# Stepwise substitutions in a minibinder against a DUF3823 protein

A lone tryptophan, set in a strand, stood out in a binding site made mostly of loops. The site belonged to a DUF3823 domain-containing protein from unclassified Fulvivirgaceae, and the sequence used may cover only one domain. Every structure and binding verdict here came from computation, with nothing measured.

Target sequence: MRKITYIILSAVLIGLVGTGCNEIDDVDPPSSLVQGTLMYNNQAVAVEQSQIWFNLIQSGFAFESDLQMAVDQDGHYSALLFNGNYRVEIGGSAPYSFQGGATSMDLNVSDNQTFDISVVPFFFIPETSASYSISGNTLTATFTVEQPDAAKTLDEVAVFVGDTRIVDASINQDVVIESVAAGDLPGMTGISINVDISGLNKNYVFVRAGARAAGAPWNYSLTQKMNK

Starting minibinder, 91 residues: MSSYSASVTITIDPDKKSAKIELDQTATTADGKVRSAKSLHPIELDPDLDDDEAFDLLITVARKKLSRRGLTDFTLTRNSDDEITVTATPR

Backbone model:
Amino acid sequence: MRKITYIILSAVLIGLVGTGCNEIDDVDPPSSLVQGTLMYNNQAVAVEQSQIWFNLIQSGFAFESDLQMAVDQDGHYSALLFNGNYRVEIGGSAPYSFQGGATSMDLNVSDNQTFDISVVPFFFIPETSASYSISGNTLTATFTVEQPDAAKTLDEVAVFVGDTRIVDASINQDVVIESVAAGDLPGMTGISINVDISGLNKNYVFVRAGARAAGAPWNYSLTQKMNK
Amino acid sequence: MSSYSASVTITIDPDKKSAKIELDQTATTADGKVRSAKSLHPIELDPDLDDDEAFDLLITVARKKLSRRGLTDFTLTRNSDDEITVTATPR
Repeated sequence: MRKITYIILSAVLIGLVGTGCNEIDDVDPPSSLVQGTLMYNNQAVAVEQSQIWFNLIQSGFAFESDLQMAVDQDGHYSALLFNGNYRVEIGGSAPYSFQGGATSMDLNVSDNQTFDISVVPFFFIPETSASYSISGNTLTATFTVEQPDAAKTLDEVAVFVGDTRIVDASINQDVVIESVAAGDLPGMTGISINVDISGLNKNYVFVRAGARAAGAPWNYSLTQKMNK
Repeated sequence: MSSYSASVTITIDPDKKSAKIELDQTATTADGKVRSAKSLHPIELDPDLDDDEAFDLLITVARKKLSRRGLTDFTLTRNSDDEITVTATPR
């Protein structure tokens, strides 16, 4: 039986084992913590919460693509993995590719480690270009969309504003979204969008801008909290 | 027969400034070998957020994570005042 002996692993396994909360065996654990960040141009690549992952593949397993390392909305991932050699592939329909054109990367796990992944997003919103201000019930966003993947066609841009840090197109029950089709933009530099935030009742908001290729998930700016 | 199961455990920190989402995955091959992984995601919360509001949002996140893996039929288990697990029917 594979032993998952760290308290965090044992919290999940304890629900299965029943007595694991008493003691953890004093041998070295079989699992290593791998953490990292999706990176482009020295900026974390923000994504939709819950829709972005990597497939972790080990040769000799029948379900080579079933284990997944989820990526949070800020582009971070953290996973407890058994030691070994993995092939890392982009899961599902992600709005980026590996830098350098590879379709997979090697991940060799022998201890706790940092594993940052360099990617080329379809579109990219530099944090230095993104500026937000609130006046009354209007949030104004100004940002620039770059296109690192020259093969993609911009479909639309948007600004997402909500009461919680989860601010995206798919988890949007308290998110105000103002979008503009690419054909209605005068250009991709210095885009300006006003958002009516009168329906958001807290004394702060969370905001990010987005751009997407047709048929693809959004590429986001980094989330910013703003006091009203 | 092969199978895949996953669950998401949501834990709100005692200071209410953050939560942790733990995705636990298990796959069993046709020849009976088992493989698992656990993903850990801290999420910043506003300290003024109501616990019910926080859990409702994070349960939505959890259900989407499970749905993206092809799972359905979600069951919520309240483990404590600060912890809920979302499970789904294996596939």

The binder's third strand made backbone hydrogen bonds with target S78 and L80, while its helix lay against target Q49, T164, I166 and I171. Each step was compared with the working design, the best up to that point.

## 1. T29N

Binder T29, in the second strand, only grazed target F63. The T29N variant was predicted to gain affinity and became the working design.

N29 merely brushed target F61 and A62, but the binder shifted, and its Y4 and R91 picked up target S65. The benefit may have come from this repositioning, since the asparagine's own contacts explained little.

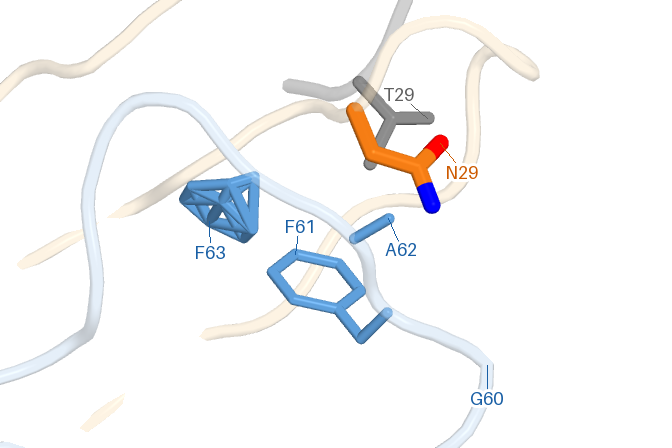
T29N near target F61, A62 and F63, with the old side chain gray, the new one orange and target residues blue. Only one of the repeated predictions is pictured each time, with dashes for its possible hydrogen bonds; a bond that most other predictions lack is treated as absent in the text.

## 2. A27R

Binder A27, also in the second strand, lightly touched target S65 and L67. In the model, the A27R variant engaged the target less strongly than the working design did, and it was dropped.

R27 formed a salt bridge with target D66, but binder A37 lost its packing on target L67 and other neighbors changed partners. Fitting in a long side chain probably cost more than the charge pair returned.

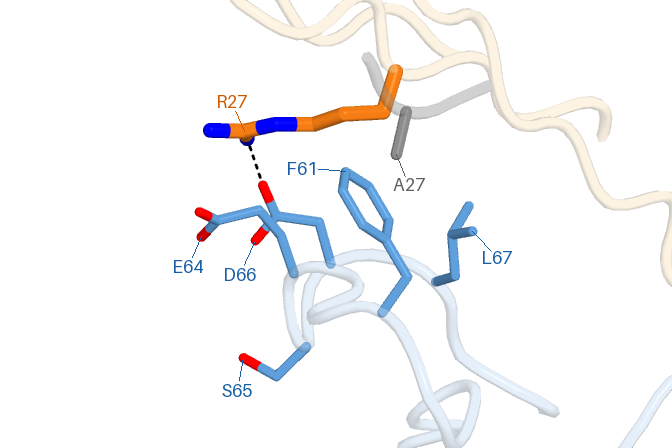
A27R beside target S65, D66 and L67.

## 3. K38I

Binder K38, in the third strand, packed on target L80 and shared a backbone hydrogen bond with it. If tested, K38I would be expected to come out ahead of the working design, so it was carried forward.

I38 kept both interactions and added target P30, while binder R35 gained packing on target L67. Isoleucine favors strands, and its branched hydrocarbon plausibly suited a proline and leucine surface better than lysine did.

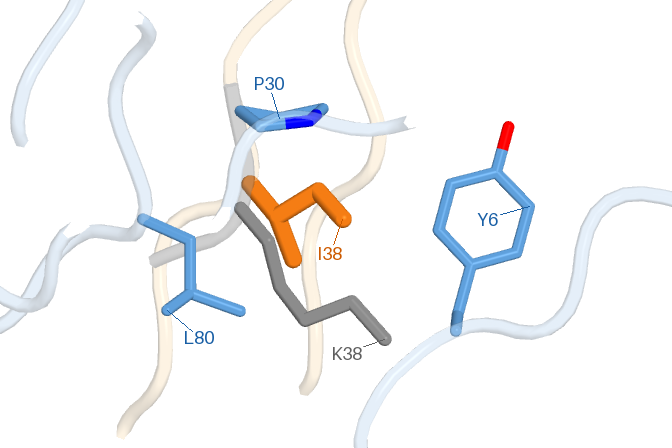
K38I with target P30 and L80.

## 4. A27Y

Binder A27, which now rested on target F63, was changed to tyrosine. Owing to A27Y, the modelled complex weakened, and alanine stayed.

Y27 skimmed target F61, A62, D66 and L67 without settling on any. As with arginine, the position seemed to lack room for a large side chain.

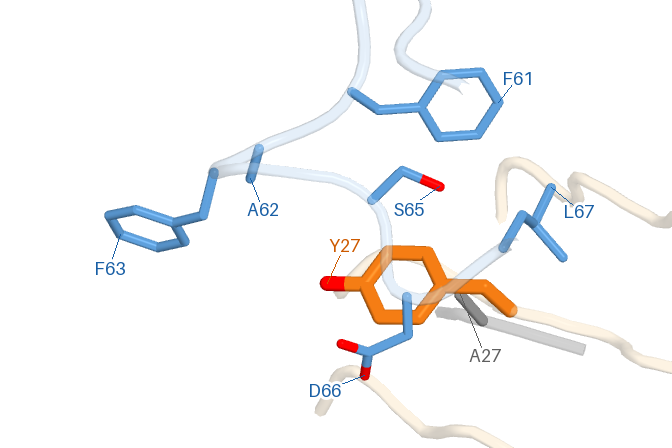
A27Y among target F61, A62, F63, D66 and L67.

## 5. Q25F/I38V

Binder Q25, in the second strand, packed on target L67 and hydrogen-bonded to the backbone of target Q68. Binder I38 lay on target P30 and L80. The Q25F/I38V variant was predicted to lose much affinity and was discarded.

The binder moved, leaving F25 in faint contact with target L67 and Q68 and unable to make the side-chain hydrogen bond. The shorter V38 held target L80 but no longer reached P30. Either loss could have contributed.

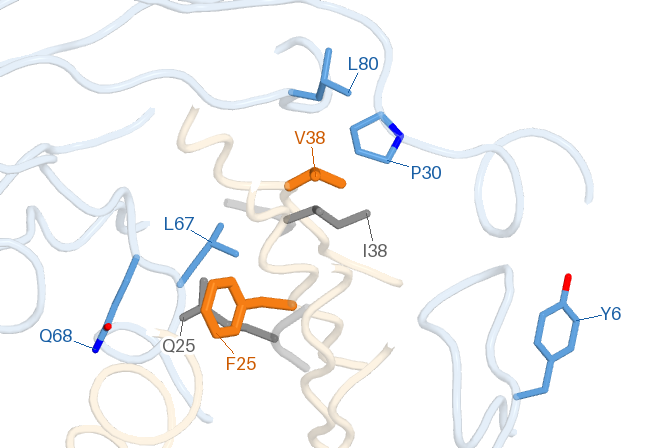
Q25F/I38V with target P30, L67, Q68 and L80.

## 6. E44L

Binder E44, in the third strand, lay against target R165 and formed a salt bridge with it. The E44L variant engaged the target less strongly in the prediction, so the working design stood.

L44 hardly reached target R165, and binder H41 lost its hydrogen bond to the backbone of target A70. Removing the charge that complemented the arginine was the likeliest cause.

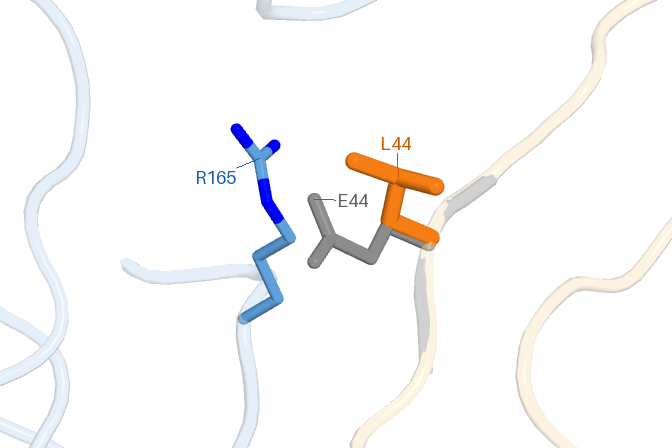
E44L beside target R165, with the old binder laid onto the new pose.

## 7. S36R/H41I

In the third strand, binder S36 grazed target P30, L67 and F82. Binder H41 packed on target A70, V71 and D72 and hydrogen-bonded to the A70 backbone. The predictions put S36R/H41I ahead of the working design, and both substitutions were kept.

R36 lay on target P29 and P30, while I41 retained only the packing on target A70. In the helix, binder K65 and R68 gained hydrogen bonds to the target's Q49 backbone and Q51, respectively. Arginine's long side chain may have covered the prolines better than serine could, but neither substitution could be credited alone.

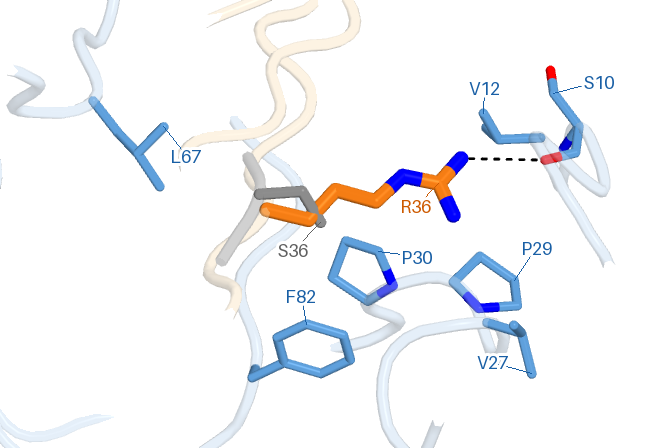
S36R near target P29, P30, L67 and F82.

## 8. L57Y

Binder L57, in the helix, packed on target T164 and I166. With L57Y, the computed complex weakened sharply, and leucine was retained.

Y57 touched target I4 and I166 but not T164. The binder shifted, its V61 left target Q49, and its R35 lost a hydrogen bond to the target S65 backbone. The rigid ring probably did not fit where leucine had.

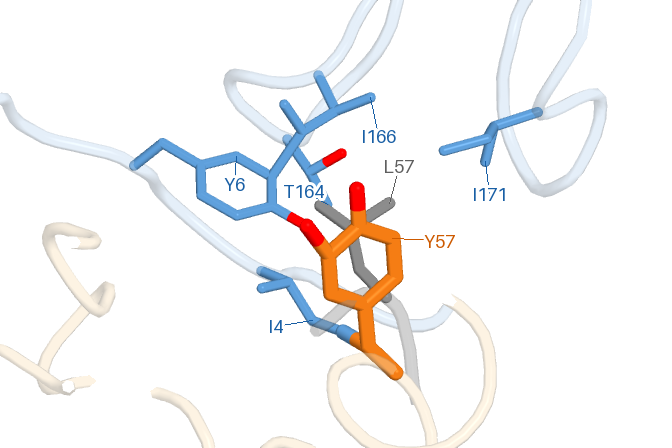
L57Y near target I4, T164 and I166.

## 9. V34I/R68I

Binder V34, in the third strand, brushed target F61. Binder R68, in the helix, packed on the site's tryptophan, target W53, and hydrogen-bonded to target Q51 and the S50 backbone. The V34I/R68I variant was predicted to keep about the same affinity and was not adopted.

I34 packed on target V27, and I68 stayed on target W53 without the hydrogen bonds. Either those bonds mattered little or new packing offset their loss.

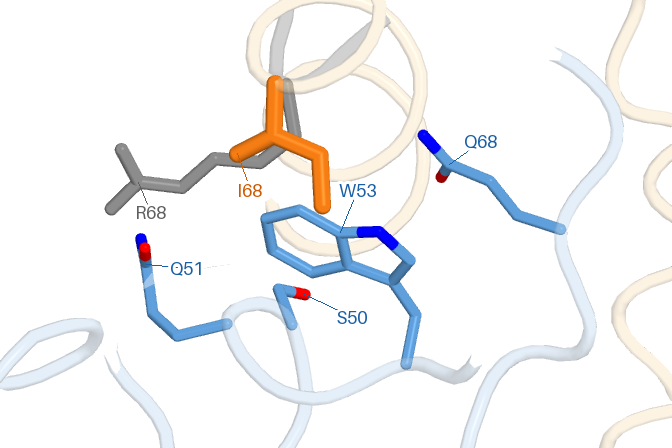
R68I with target S50, Q51 and W53.

## 10. A27W

Binder A27, here packed against target S65, was changed to tryptophan. In the calculation, the A27W variant engaged the target far less strongly than the working design did, and it was set aside.

The variant could not be placed reliably, so no contacts could be assigned to W27. The result was consistent with crowding, as inferred for arginine and tyrosine.

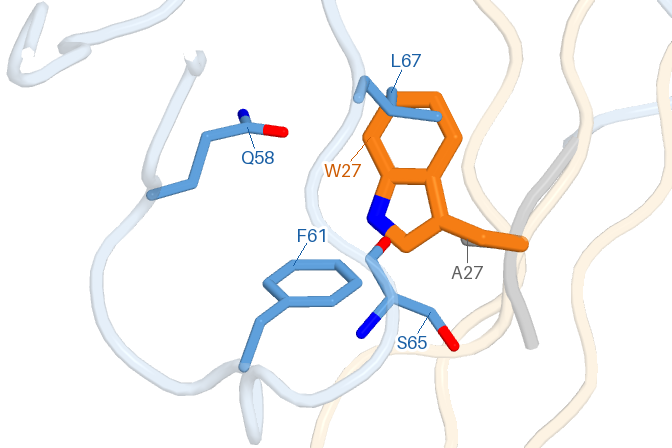
A27W near target F61, S65 and L67, with the variant laid onto the earlier design's pose.

## 11. K20F/R69Y

Binder K20, in the second strand, had no lasting target contact, while binder R69, in the helix, packed on target Q68. If tested, K20F/R69Y would be expected to fall far behind the working design, and neither substitution was kept.

F20 likewise found no stable partner. Y69 packed on target Q68 and hydrogen-bonded to it, but the binder shifted and its R68 lost the bond to target Q51. These contacts did not explain so large a drop or show which substitution caused it.

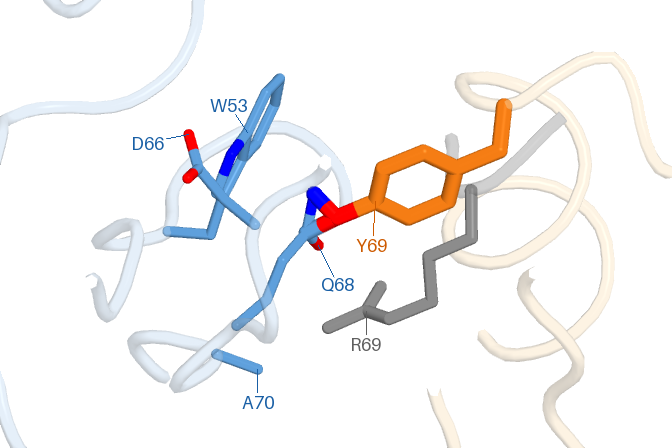
R69Y near target W53, D66 and Q68.

## 12. R36I

Binder R36 lay across target P29 and P30. Owing to R36I, the predicted complex weakened, so arginine remained.

I36 packed on target V27, P30 and F82 but not P29, and binder R35 lost its hydrogen bond to the target S65 backbone. Arginine's reach and flexibility may have mattered more here than added hydrophobicity.

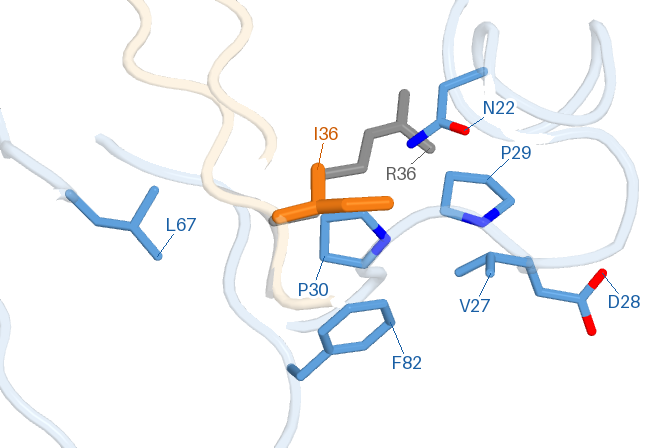
R36I among target V27, P29, P30 and F82.

## 13. D24E

Binder D24, in the second strand, made no consistent contact with the target. The D24E variant was predicted to hold roughly the same affinity, and the working design was unchanged.

E24 found no partner either. Binder R36 traded target P29 for F82, and binder S39 gained a hydrogen bond to the target Q68 backbone. Lengthening an acid outside the interface apparently made little difference.

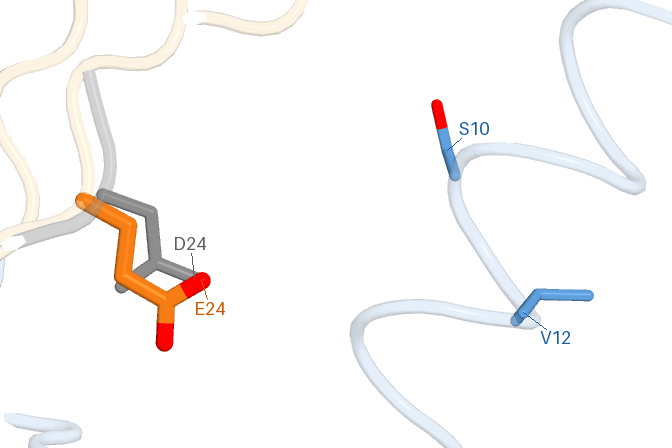
D24E with target S10 and V12.

## 14. Q25I

Binder Q25 packed on target Q68 and hydrogen-bonded to its backbone. As modelled, the Q25I variant engaged the target less strongly than the working design did, and it was dropped.

I25 packed on target L67 instead. The binder shifted, and its R35, R36 and R68 each lost an interaction, though S39 and R68 found hydrogen bonds to target Q68. Like phenylalanine, isoleucine lacked the amide that probably helped hold the strand in place.

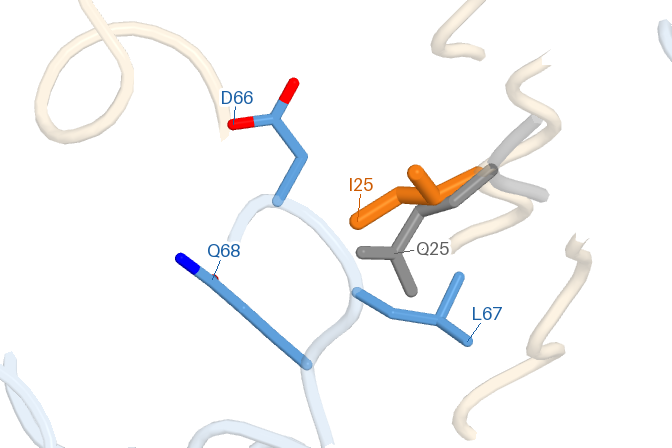
Q25I beside target D66, L67 and Q68.

## 15. E22Q

Binder E22, in the second strand, had no regular partner on the target. If tested, E22Q would be expected to come out about level with the working design, so it was not taken up.

Q22 also stayed clear of the target, suggesting that this charge mattered little. Binder R36 and S39 again picked up target F82 and Q68, respectively, with no evident benefit.

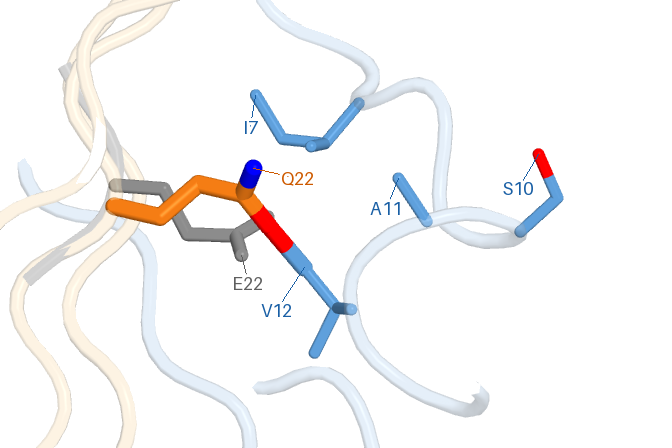
E22Q with target I7, S10, A11 and V12.

## 16. K65E

Binder K65, in the helix, hydrogen-bonded to the backbone of target Q49. Owing to K65E, the modelled complex strengthened, and the variant became the working design.

E65 packed on target S50 and hydrogen-bonded to it. Binder R68 lost its bond to target Q51, but binder K64 gained a salt bridge with target E48 and hydrogen bonds to target S170 and the Q49 backbone. Replacing one of two adjacent lysines with an acid may have eased repulsion and let the other settle against the target.

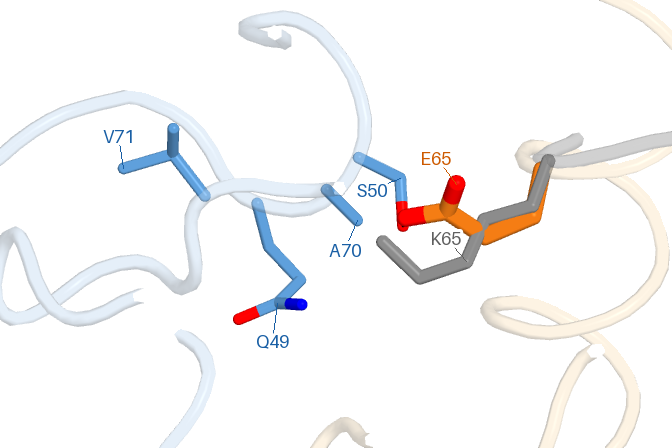
K65E beside target Q49 and S50.

## The resulting design

The best design overall carried T29N/S36R/K38I/H41I/K65E. It was predicted to bind far better than the starting design, with a confidently modelled interface.

Final sequence: MSSYSASVTITIDPDKKSAKIELDQTATNADGKVRRAISLIPIELDPDLDDDEAFDLLITVARKELSRRGLTDFTLTRNSDDEITVTATPR

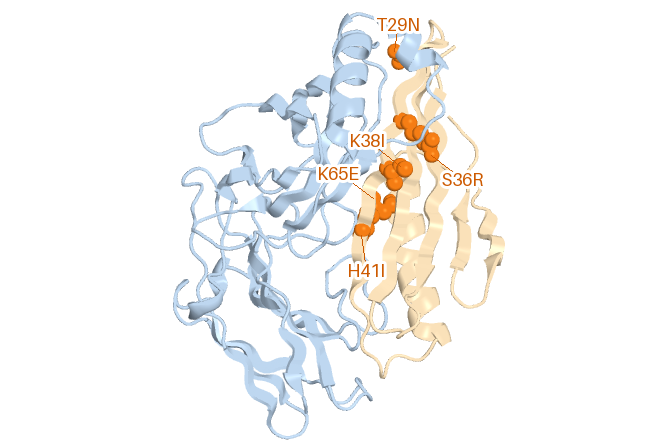
The whole final complex, with the target pale blue, the binder pale orange and side chains that differ from the start as orange spheres.

## What the target wanted from a binder

Along the binder's third strand, the predictions favored backbone pairing of I38 and L40 with target L80 and S78. They preferred isoleucine at binder position 38 for target P30, arginine at 36 for the target's P29 and P30, and an acid at 44 facing target R165. In the second strand, they favored glutamine at 25 for the target Q68 backbone, a small residue at 27, and asparagine over threonine at 29, for unclear reasons.

On the binder's helix, they favored leucine at 57 against target T164 and I166, and glutamate at 65 on target S50, with binder K64 reaching target E48. Binder R68 covered target W53, though isoleucine was tolerated there alongside V34I. Salt bridges from binder D46, E53 and R91 to target K225, K202 and D66, respectively, completed the modelled interface but were never varied.

The predictions argued against bulk at binder position 27, tyrosine at 57, and hydrophobic replacements at 25, 36 and 44. Every variant that introduced an aromatic ring was predicted to bind more weakly, while conservative changes at 22 and 24 made little computed difference.